Client: The target is a glutaredoxin domain-containing protein.

Target sequence: MRNSGSDMSVYVLVGRVDCPHCSSAMGLLRDSRIAVQYYSLNDSKWVLDLFKKSGIKTVPQIWDAEGNHIGGYTELKTLLKGD

Starting minibinder: MNKEIEKVYKKIKKMIKEEALGFKFSDKDPIEDLKARIKFLEKLKKPVKKFISLVEDKNYKKYFKKMEKELEDMIKLTRLILKQLQ

Co-folded model of the target and the binder:
């Protein structure tokens, strides 16, 4: 595996500005000391196009370091804080 | 060197333009569209890496390394979504 930041085994979060759940999820990841690569629908037209093409309509969308889809903030909180 | 750099850059632009003209991403089969997008983006990796290896100017190289990072991010995120939908 290459040692570039975006290619390392890190969580991935896609969000947007003015998104309380996105902010909460980023905060939870930082508090848990989990490295995350963030993509913004506002800053990256290609990400927005990809979401539209894929039928994904909500943010945040979160994947773990193995590439498994976690879901949104509620699912992340359950995963990291346990149930 | 500038001539060689420009030639490789033009090749990358041509590949992107030809892909846009030859690929129409369809709403009726998003799985196949995502697979096609990944296949195209993977084809760009070697030309982009070659382009960066030819750039000697530090500021120029910095700008083109950002392009390589964006390509890698596009492939990574597209693969994540494809895995999720399959």
């Amino acid at each position: 595996m290459r040692n570039s930041g975006s290619d390392m085994s890190v969580y991935v979060l896609v969000g947007r500005v003015d998104c309380p759940h996105c902010s909460s999820a980023m905060g939870l990841l930082r508090d848990s000391r989990i490295a995350v690569q963030y993509y913004s629908l506002n800053d990256s037209k290609w990400v927005l196009d990809l979401f539209k093409k894929s039928g994904i309509k909500t943010v945040p969308q979160i994947w773990d370091a193995e590439g498994n889809h976690i879901g949104g903030y509620t699912e992340l909180k359950t995963l990291l804080k346990g149930d | 060197m500038n001539k060689e750099i420009e030639k490789v850059y033009k090749k990358i632009k041509k590949m992107i333009k030809e892909e846009a003209l030859g690929f129409k991403f369809s709403d009726k089969d998003p799985i196949e569209d995502l697979k096609a997008r990944i296949k195209f983006l993977e084809k760009l990796k070697k030309p982009v890496k070659k382009f960066i290896s030819l750039v000697e100017d530090k500021n120029y190289k910095k700008y083109f390394k950002k392009m390589e990072k964006e390509l890698e991010d596009m492939i990574k995120l597209t693969r994540l979504i494809l895995k999720q939908l399959q």

Consultant: Every structure and binding outcome discussed here is computed, and none is measured.

Client: What does L34I do in the binder's second helix?

Consultant: The prediction is essentially unchanged. Leu34 only grazes the target's Leu50 and Ser54, and isoleucine does likewise while also brushing Lys53. Hydrogen bonds from the binder's Asp73, Lys83 and Gln84 drop out at no evident cost. The starting sequence remains the best design so far.

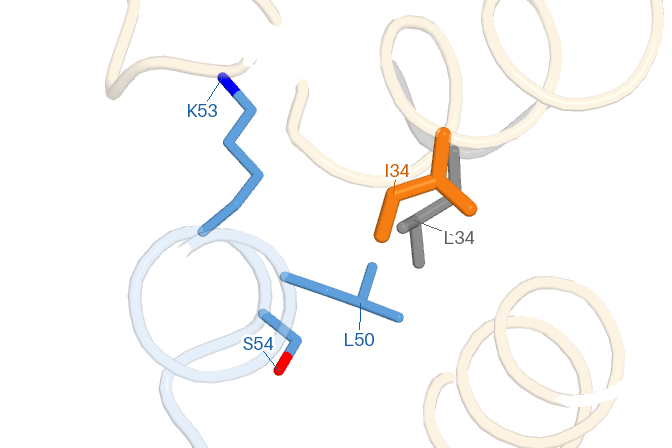
L34I beside the target's Leu50, Lys53 and Ser54, with the old side chain gray, the new one orange and target residues blue. Each close-up shows one of several predicted models, with close polar atoms joined by dashes; some don't hold up in repeat predictions, and the text doesn't count them.

Client: And F40M, in the same helix?

Consultant: It comes out level, so Phe40 stays. Neither side chain keeps steady contact with the target. The salt bridge from the binder's Arg37 to the target's Asp49 disappears, a first suggestion that it matters little.

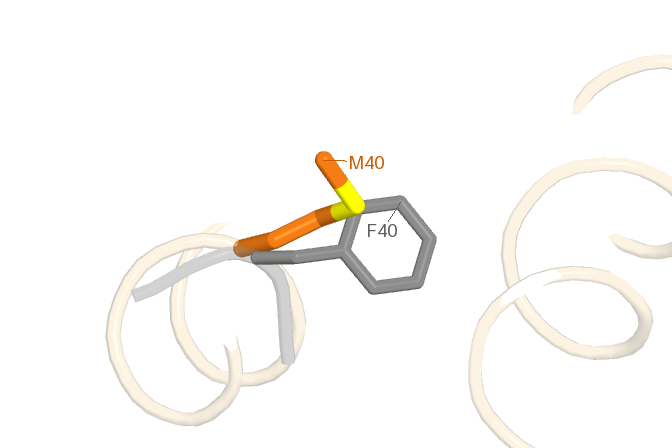
F40M, with no target residue near enough to be drawn.

Client: What about reversing a charge in the third helix with K69E?

Consultant: The calculation has no preference, and the swap is left out. Lys69 skims the target's Gln37, while glutamate makes no lasting contact. Elsewhere, the binder's Asp73 gains a salt bridge to the target's Arg2, and the Arg37 bridge is lost.

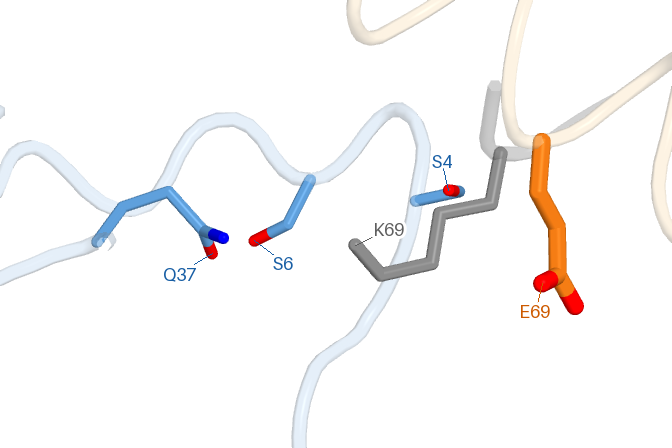
K69E near the target's Ser4, Ser6 and Gln37.

Client: How does L80E fare?

Consultant: It is a large predicted loss, so Leu80 stays. From the third helix, leucine rests against the target's Val12, Trp63 and Gly67. Glutamate retains Trp63 and Gly67 but loses Val12. The binder's Leu77 also leaves the target's Val14, and its Lys83 lets go of Gly67 and the backbone of Glu66. The likely problem is a charge pressed against a nonpolar patch, where it gives up water with little in return.

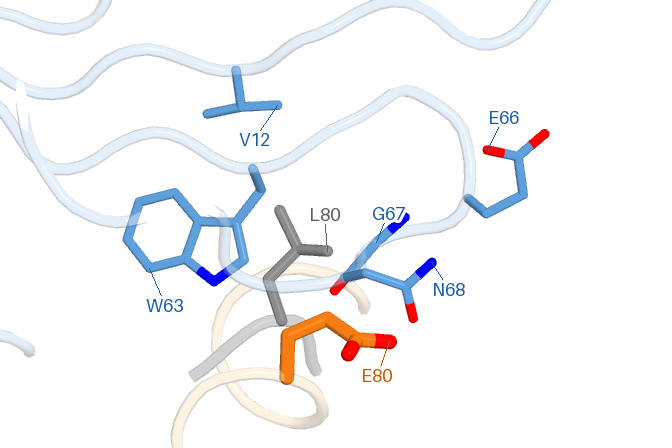
L80E among the target's Val12, Trp63, Glu66, Gly67 and Asn68.

Client: What happens with E70A+D73S+I81M, all in the third helix?

Consultant: That mutant comes out far behind in the prediction and is dropped. Ala70 cannot make the hydrogen bond that Glu70 forms with the target's Trp46. Ser73 gives up Asp73's packing against Trp46, although it hydrogen-bonds to the target's Gln37 and, through a backbone interaction, Tyr39. Met81 meets the same target residues as Ile81: Leu50, Phe51, Ile56 and Trp63. A looser hold on Trp46 or a more flexible chain in that hydrophobic patch could be responsible, but no single swap can be blamed.

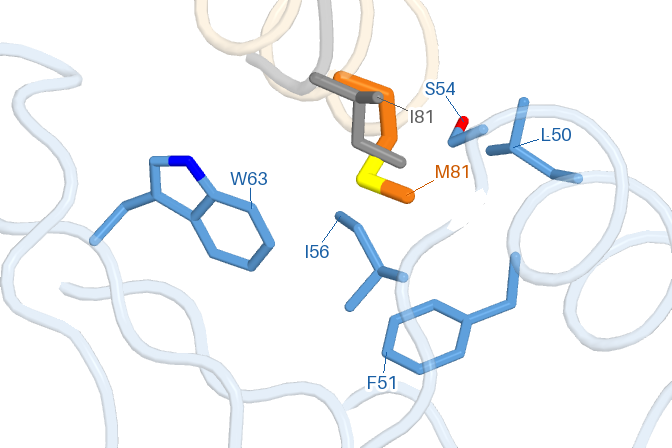
I81M against the target's Leu50, Phe51, Ser54, Ile56 and Trp63.

Client: Does F25W change anything in the first helix?

Consultant: The predicted result is a tie, and Phe25 is retained. Neither ring engages the target steadily, so the extra aromatic surface has no partner there. The binder's Arg37 bridge and the contact of its Thr78 with the target's Leu50 both lapse.

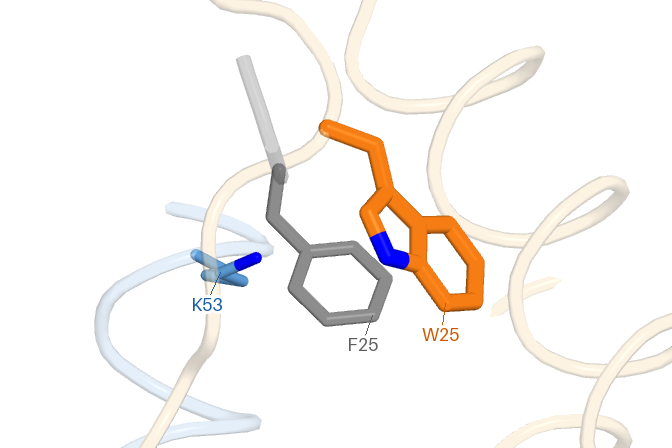
F25W near the target's Lys53.

Client: And D33G, in the second helix?

Consultant: It is neither favored nor disfavored, so it is not adopted. Asp33 has a faint contact with the target's Lys53, which glycine lacks. The binder's Phe23 now settles against that lysine, and the Arg37 bridge goes. Although their charges are opposite, Asp33 seems to gain little from being near Lys53.

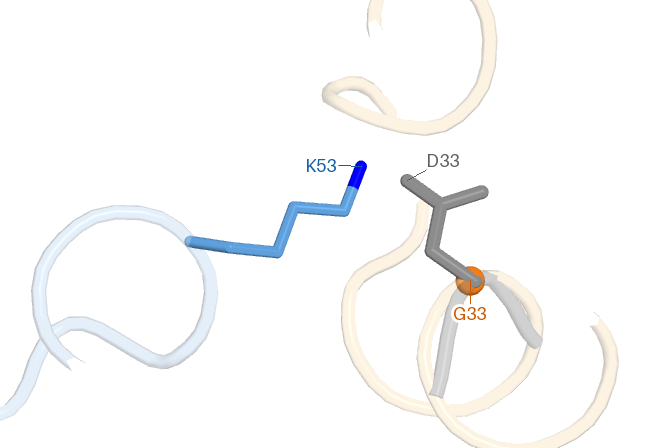
D33G near the target's Lys53.

Client: What does the calculation make of R37M+E72K+K76V?

Consultant: It finds no real difference, and the starting sequence holds. Met37 trades the salt bridge to the target's Asp49 for a light touch on Leu50, further evidence that the bridge is dispensable. In the third helix, position 72 has no stable target contact with either charge. Lys76 brushes the target's Val10, Val12 and Tyr39, and the shorter valine reaches only Tyr39. The binder's Thr78 also slips off Leu50.

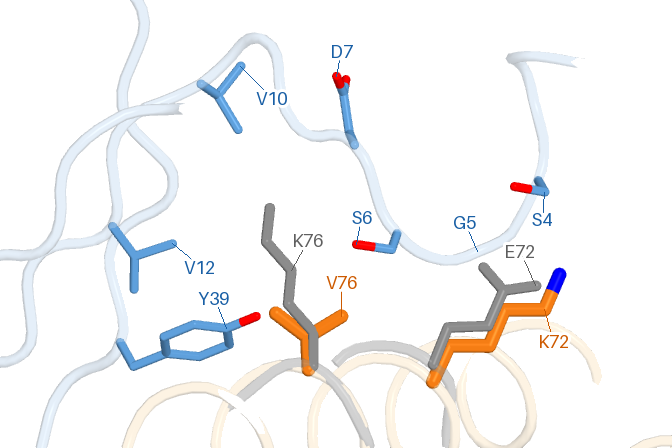
K76V and E72K, with target residues including Val10, Val12 and Tyr39.

Client: How about M74Y in the third helix?

Consultant: There is no predicted gain or loss, and Met74 stays. Both side chains lie against the target's Trp46, so a flexible chain and an aromatic ring appear to cover the indole comparably. The binder's Arg37 shifts from the target's Asp49 to Lys53, and its Leu80 adds a backbone hydrogen bond with the target's Trp63.

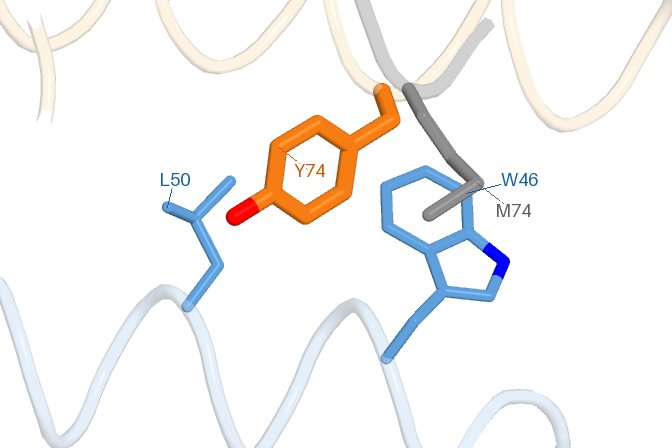
M74Y beside the target's Trp46 and Leu50.

Client: And T78R, one turn along?

Consultant: That is a predicted gain, and the mutant becomes the best design so far. Threonine and arginine both lean on the target's Leu50, and the only other change is the loss of the Arg37 bridge. Arginine's carbon chain may cover the leucine while its charged tip stays in water, but the contacts do not explain the improvement.

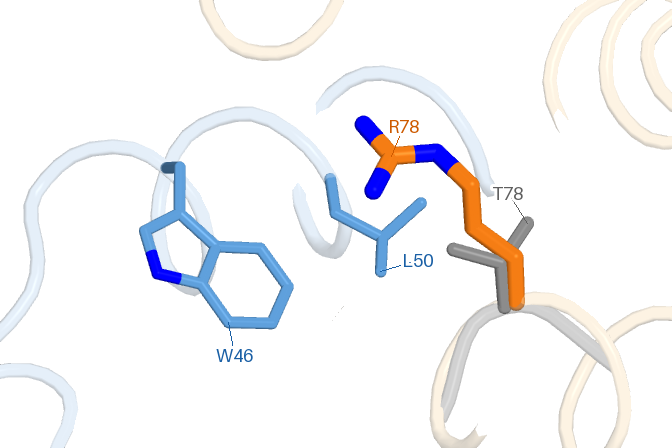
T78R beside the target's Trp46 and Leu50.

Client: With Arg78 in place, what does E72R+M74I+L80T give?

Consultant: It is strongly disfavored by the calculation and is discarded. The mutant cannot be placed reliably on the target, so its contacts are unknown. Beforehand, Glu72 has no steady partner, Met74 covers the target's Trp46, and Leu80 covers Val12, Trp63 and Gly67. A smaller, more polar residue at 80 is a plausible culprit given L80E. However, isoleucine and threonine both branch close to the backbone, which suits helices less well, and the swaps are not separated.

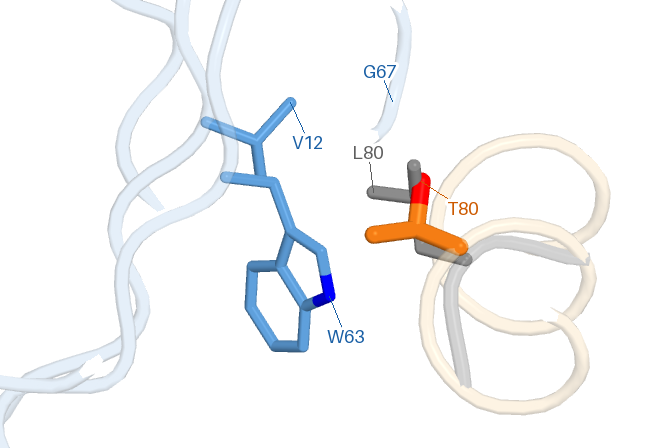
L80T laid onto the earlier design's pose, with the target's Val12, Trp63 and Gly67.

Client: What about R79K?

Consultant: The prediction hardly moves, so Arg79 remains. Although it sits between interface residues of the third helix, neither arginine nor lysine holds on to the target, and the positive charge is preserved.

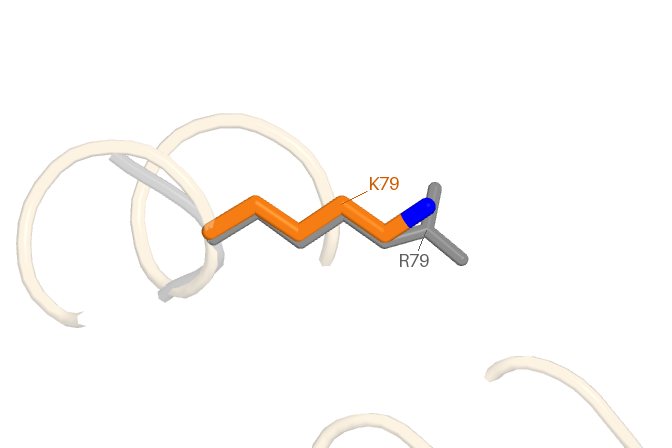
R79K, with no target residue close enough to be shown.

Client: And L21Y, in the first helix?

Consultant: The calculation calls it even, and Leu21 is kept. Leucine just skirts the target's Lys45 and Asp49, whereas the larger tyrosine sits firmly against Lys45 and Trp46. Added contact does not automatically improve predicted binding.

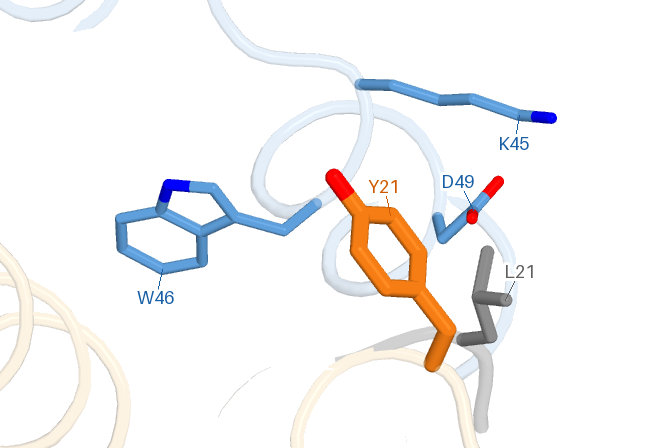
L21Y beside the target's Lys45, Trp46 and Asp49.

Client: How does D27E do, in the loop after that helix?

Consultant: It draws level in the prediction and is not carried forward. Asp27 grazes the target's Lys53, and glutamate loses even that despite its longer reach. The binder's Leu21 meanwhile rests against the target's Lys45. Again, an acid near Lys53 seems to contribute little.

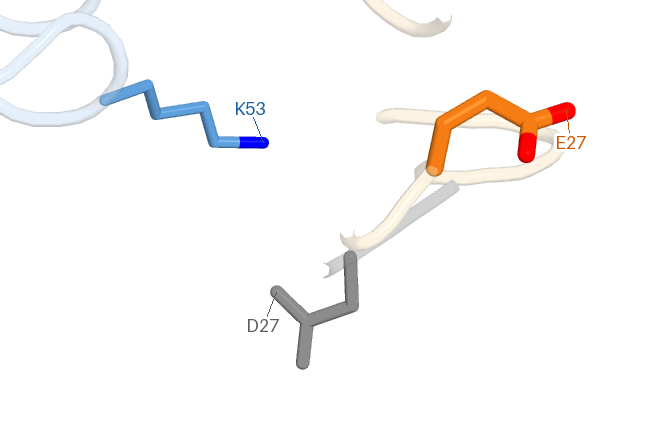
D27E near the target's Lys53.

Client: What is the outcome for L34Y+L77F+I81L?

Consultant: A large predicted loss, so none of these swaps stays. No trustworthy bound arrangement emerges. In the best design so far, Leu34 is marginal, but Leu77 nestles among the target's Val14, Trp46, Val47 and Leu50, and Ile81 among Leu50, Phe51, Ile56 and Trp63. All the replacements are largely hydrophobic, which points to shape: a ring may crowd position 77, leucine branches differently at 81, or Tyr34 may disturb the binder's own packing.

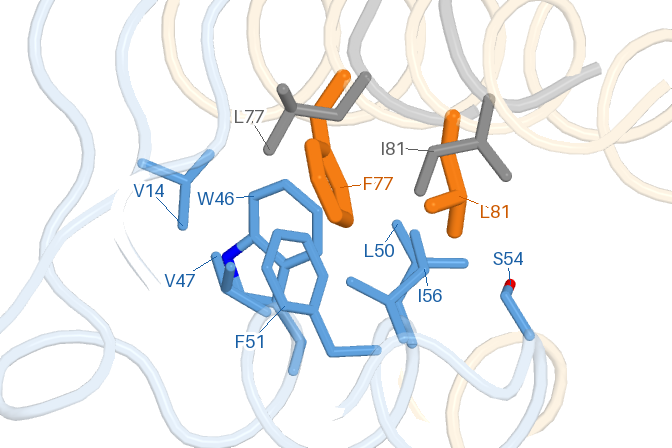
L77F and I81L laid onto the earlier design's pose, with target residues including Val14, Trp46, Leu50, Phe51 and Ile56.

Client: And D73E on its own?

Consultant: Predicted binding is about the same, and Asp73 stays. Aspartate hydrogen-bonds to the target's Tyr39 and lies against both Tyr39 and Trp46. The longer glutamate only brushes those rings and Gln37, while the binder's Leu21 picks up the target's Lys45. That hydrogen bond appears to be optional.

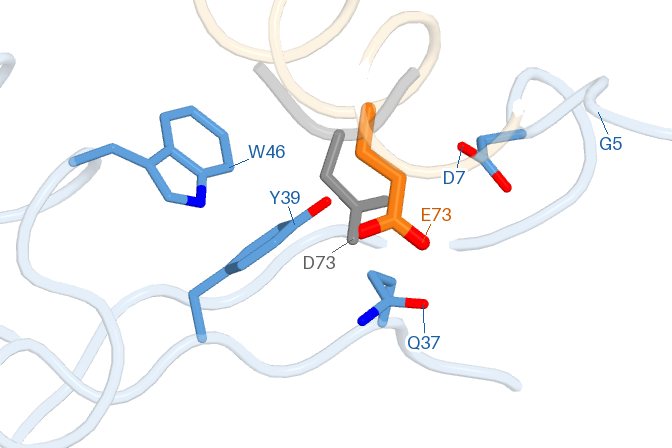
D73E, with target residues including Gln37, Tyr39 and Trp46.

Client: What does R78F do?

Consultant: The mutant falls far behind in the prediction, so Arg78 stays. Phenylalanine keeps the contact with the target's Leu50 and adds Trp46, so the contacts alone do not account for the loss. Perhaps a broad, rigid ring fits poorly where small threonine and flexible arginine are both accommodated.

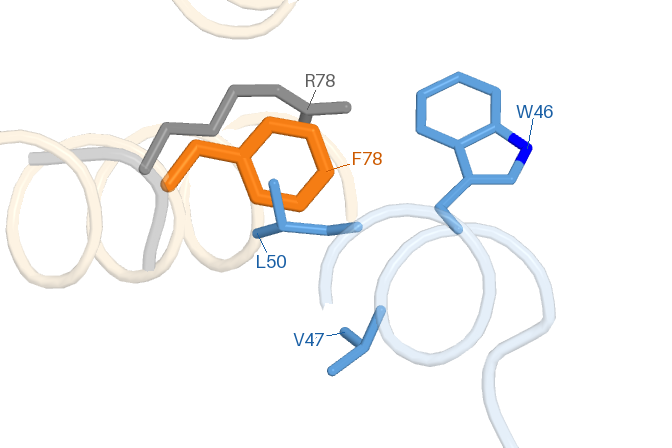
R78F beside the target's Trp46, Val47 and Leu50.

Client: And D33A+A36L+R78T?

Consultant: It is favored by the calculation and becomes the best design so far. Ala33 sits against the target's Lys53, where Asp33 has no steady contact in the Arg78 design. The binder's Phe23 now meets the target's Leu50 and Lys53, with a backbone hydrogen bond to the latter. Position 36 stays off the target as either residue, and Thr78 touches Leu50 as arginine does.

Since Thr78 is the starting residue and earlier trails arginine, the gain probably comes from the second-helix swaps. Alanine may suit the nonpolar stem of Lys53, and Leu36 may firm up the binder internally, but neither is tested alone.

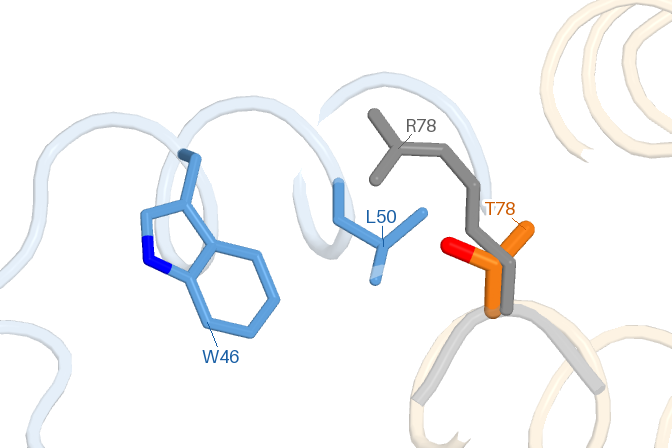
R78T beside the target's Trp46 and Leu50.

Client: Which design is best overall?

Consultant: That last mutant, which differs from the start only by D33A+A36L. It comes out far ahead of the start in the prediction, with a confidently modelled interface.

Final sequence: MNKEIEKVYKKIKKMIKEEALGFKFSDKDPIEALKLRIKFLEKLKKPVKKFISLVEDKNYKKYFKKMEKELEDMIKLTRLILKQLQ

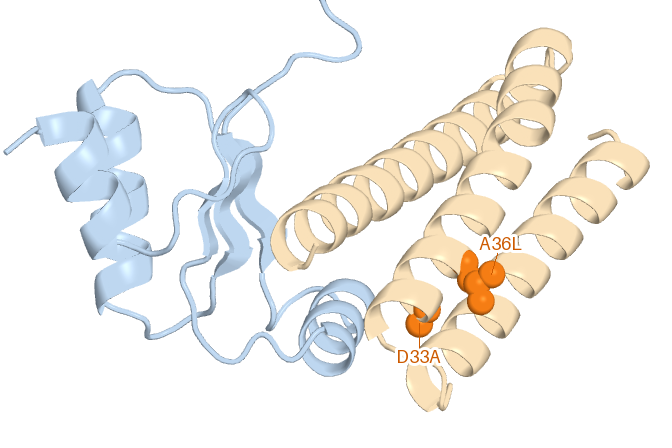
The final complex, with the target pale blue, the binder pale orange and side chains that differ from the start as orange spheres.

Client: So what does this target want from a binder?

Consultant: The predictions favor a helix laying aliphatic side chains across the target's hydrophobic face. The binder's Leu77 sits among the target's Val14, Tyr39, Trp46, Val47, Leu50 and Trp63. Leu80 covers Val12, Trp63 and Gly67, and Ile81 meets Leu50, Phe51, Ile56 and Trp63. Every mutant altering one of those positions is a large predicted loss, though only L80E isolates a swap.

Around that core, methionine or tyrosine at binder position 74 suits the target's Trp46, and threonine or arginine at 78 suits Leu50. The binder's Asp73, Lys83 and Gln84 supply hydrogen bonds to the target's Tyr39, Asn68 and Trp63 respectively, and its Leu85 rests on Ser54.

The favored design also engages the target's Lys53 through nonpolar Phe23 and Ala33, plus backbone hydrogen bonds involving the binder's Phe23 and Ser26, while its Lys24 lies against the target's Asp49. The calculations give little reason to protect the Arg37 salt bridge or to tune peripheral charges. They argue against a negative charge at 80 and phenylalanine at 78, and for caution in reshaping Leu77 or Ile81.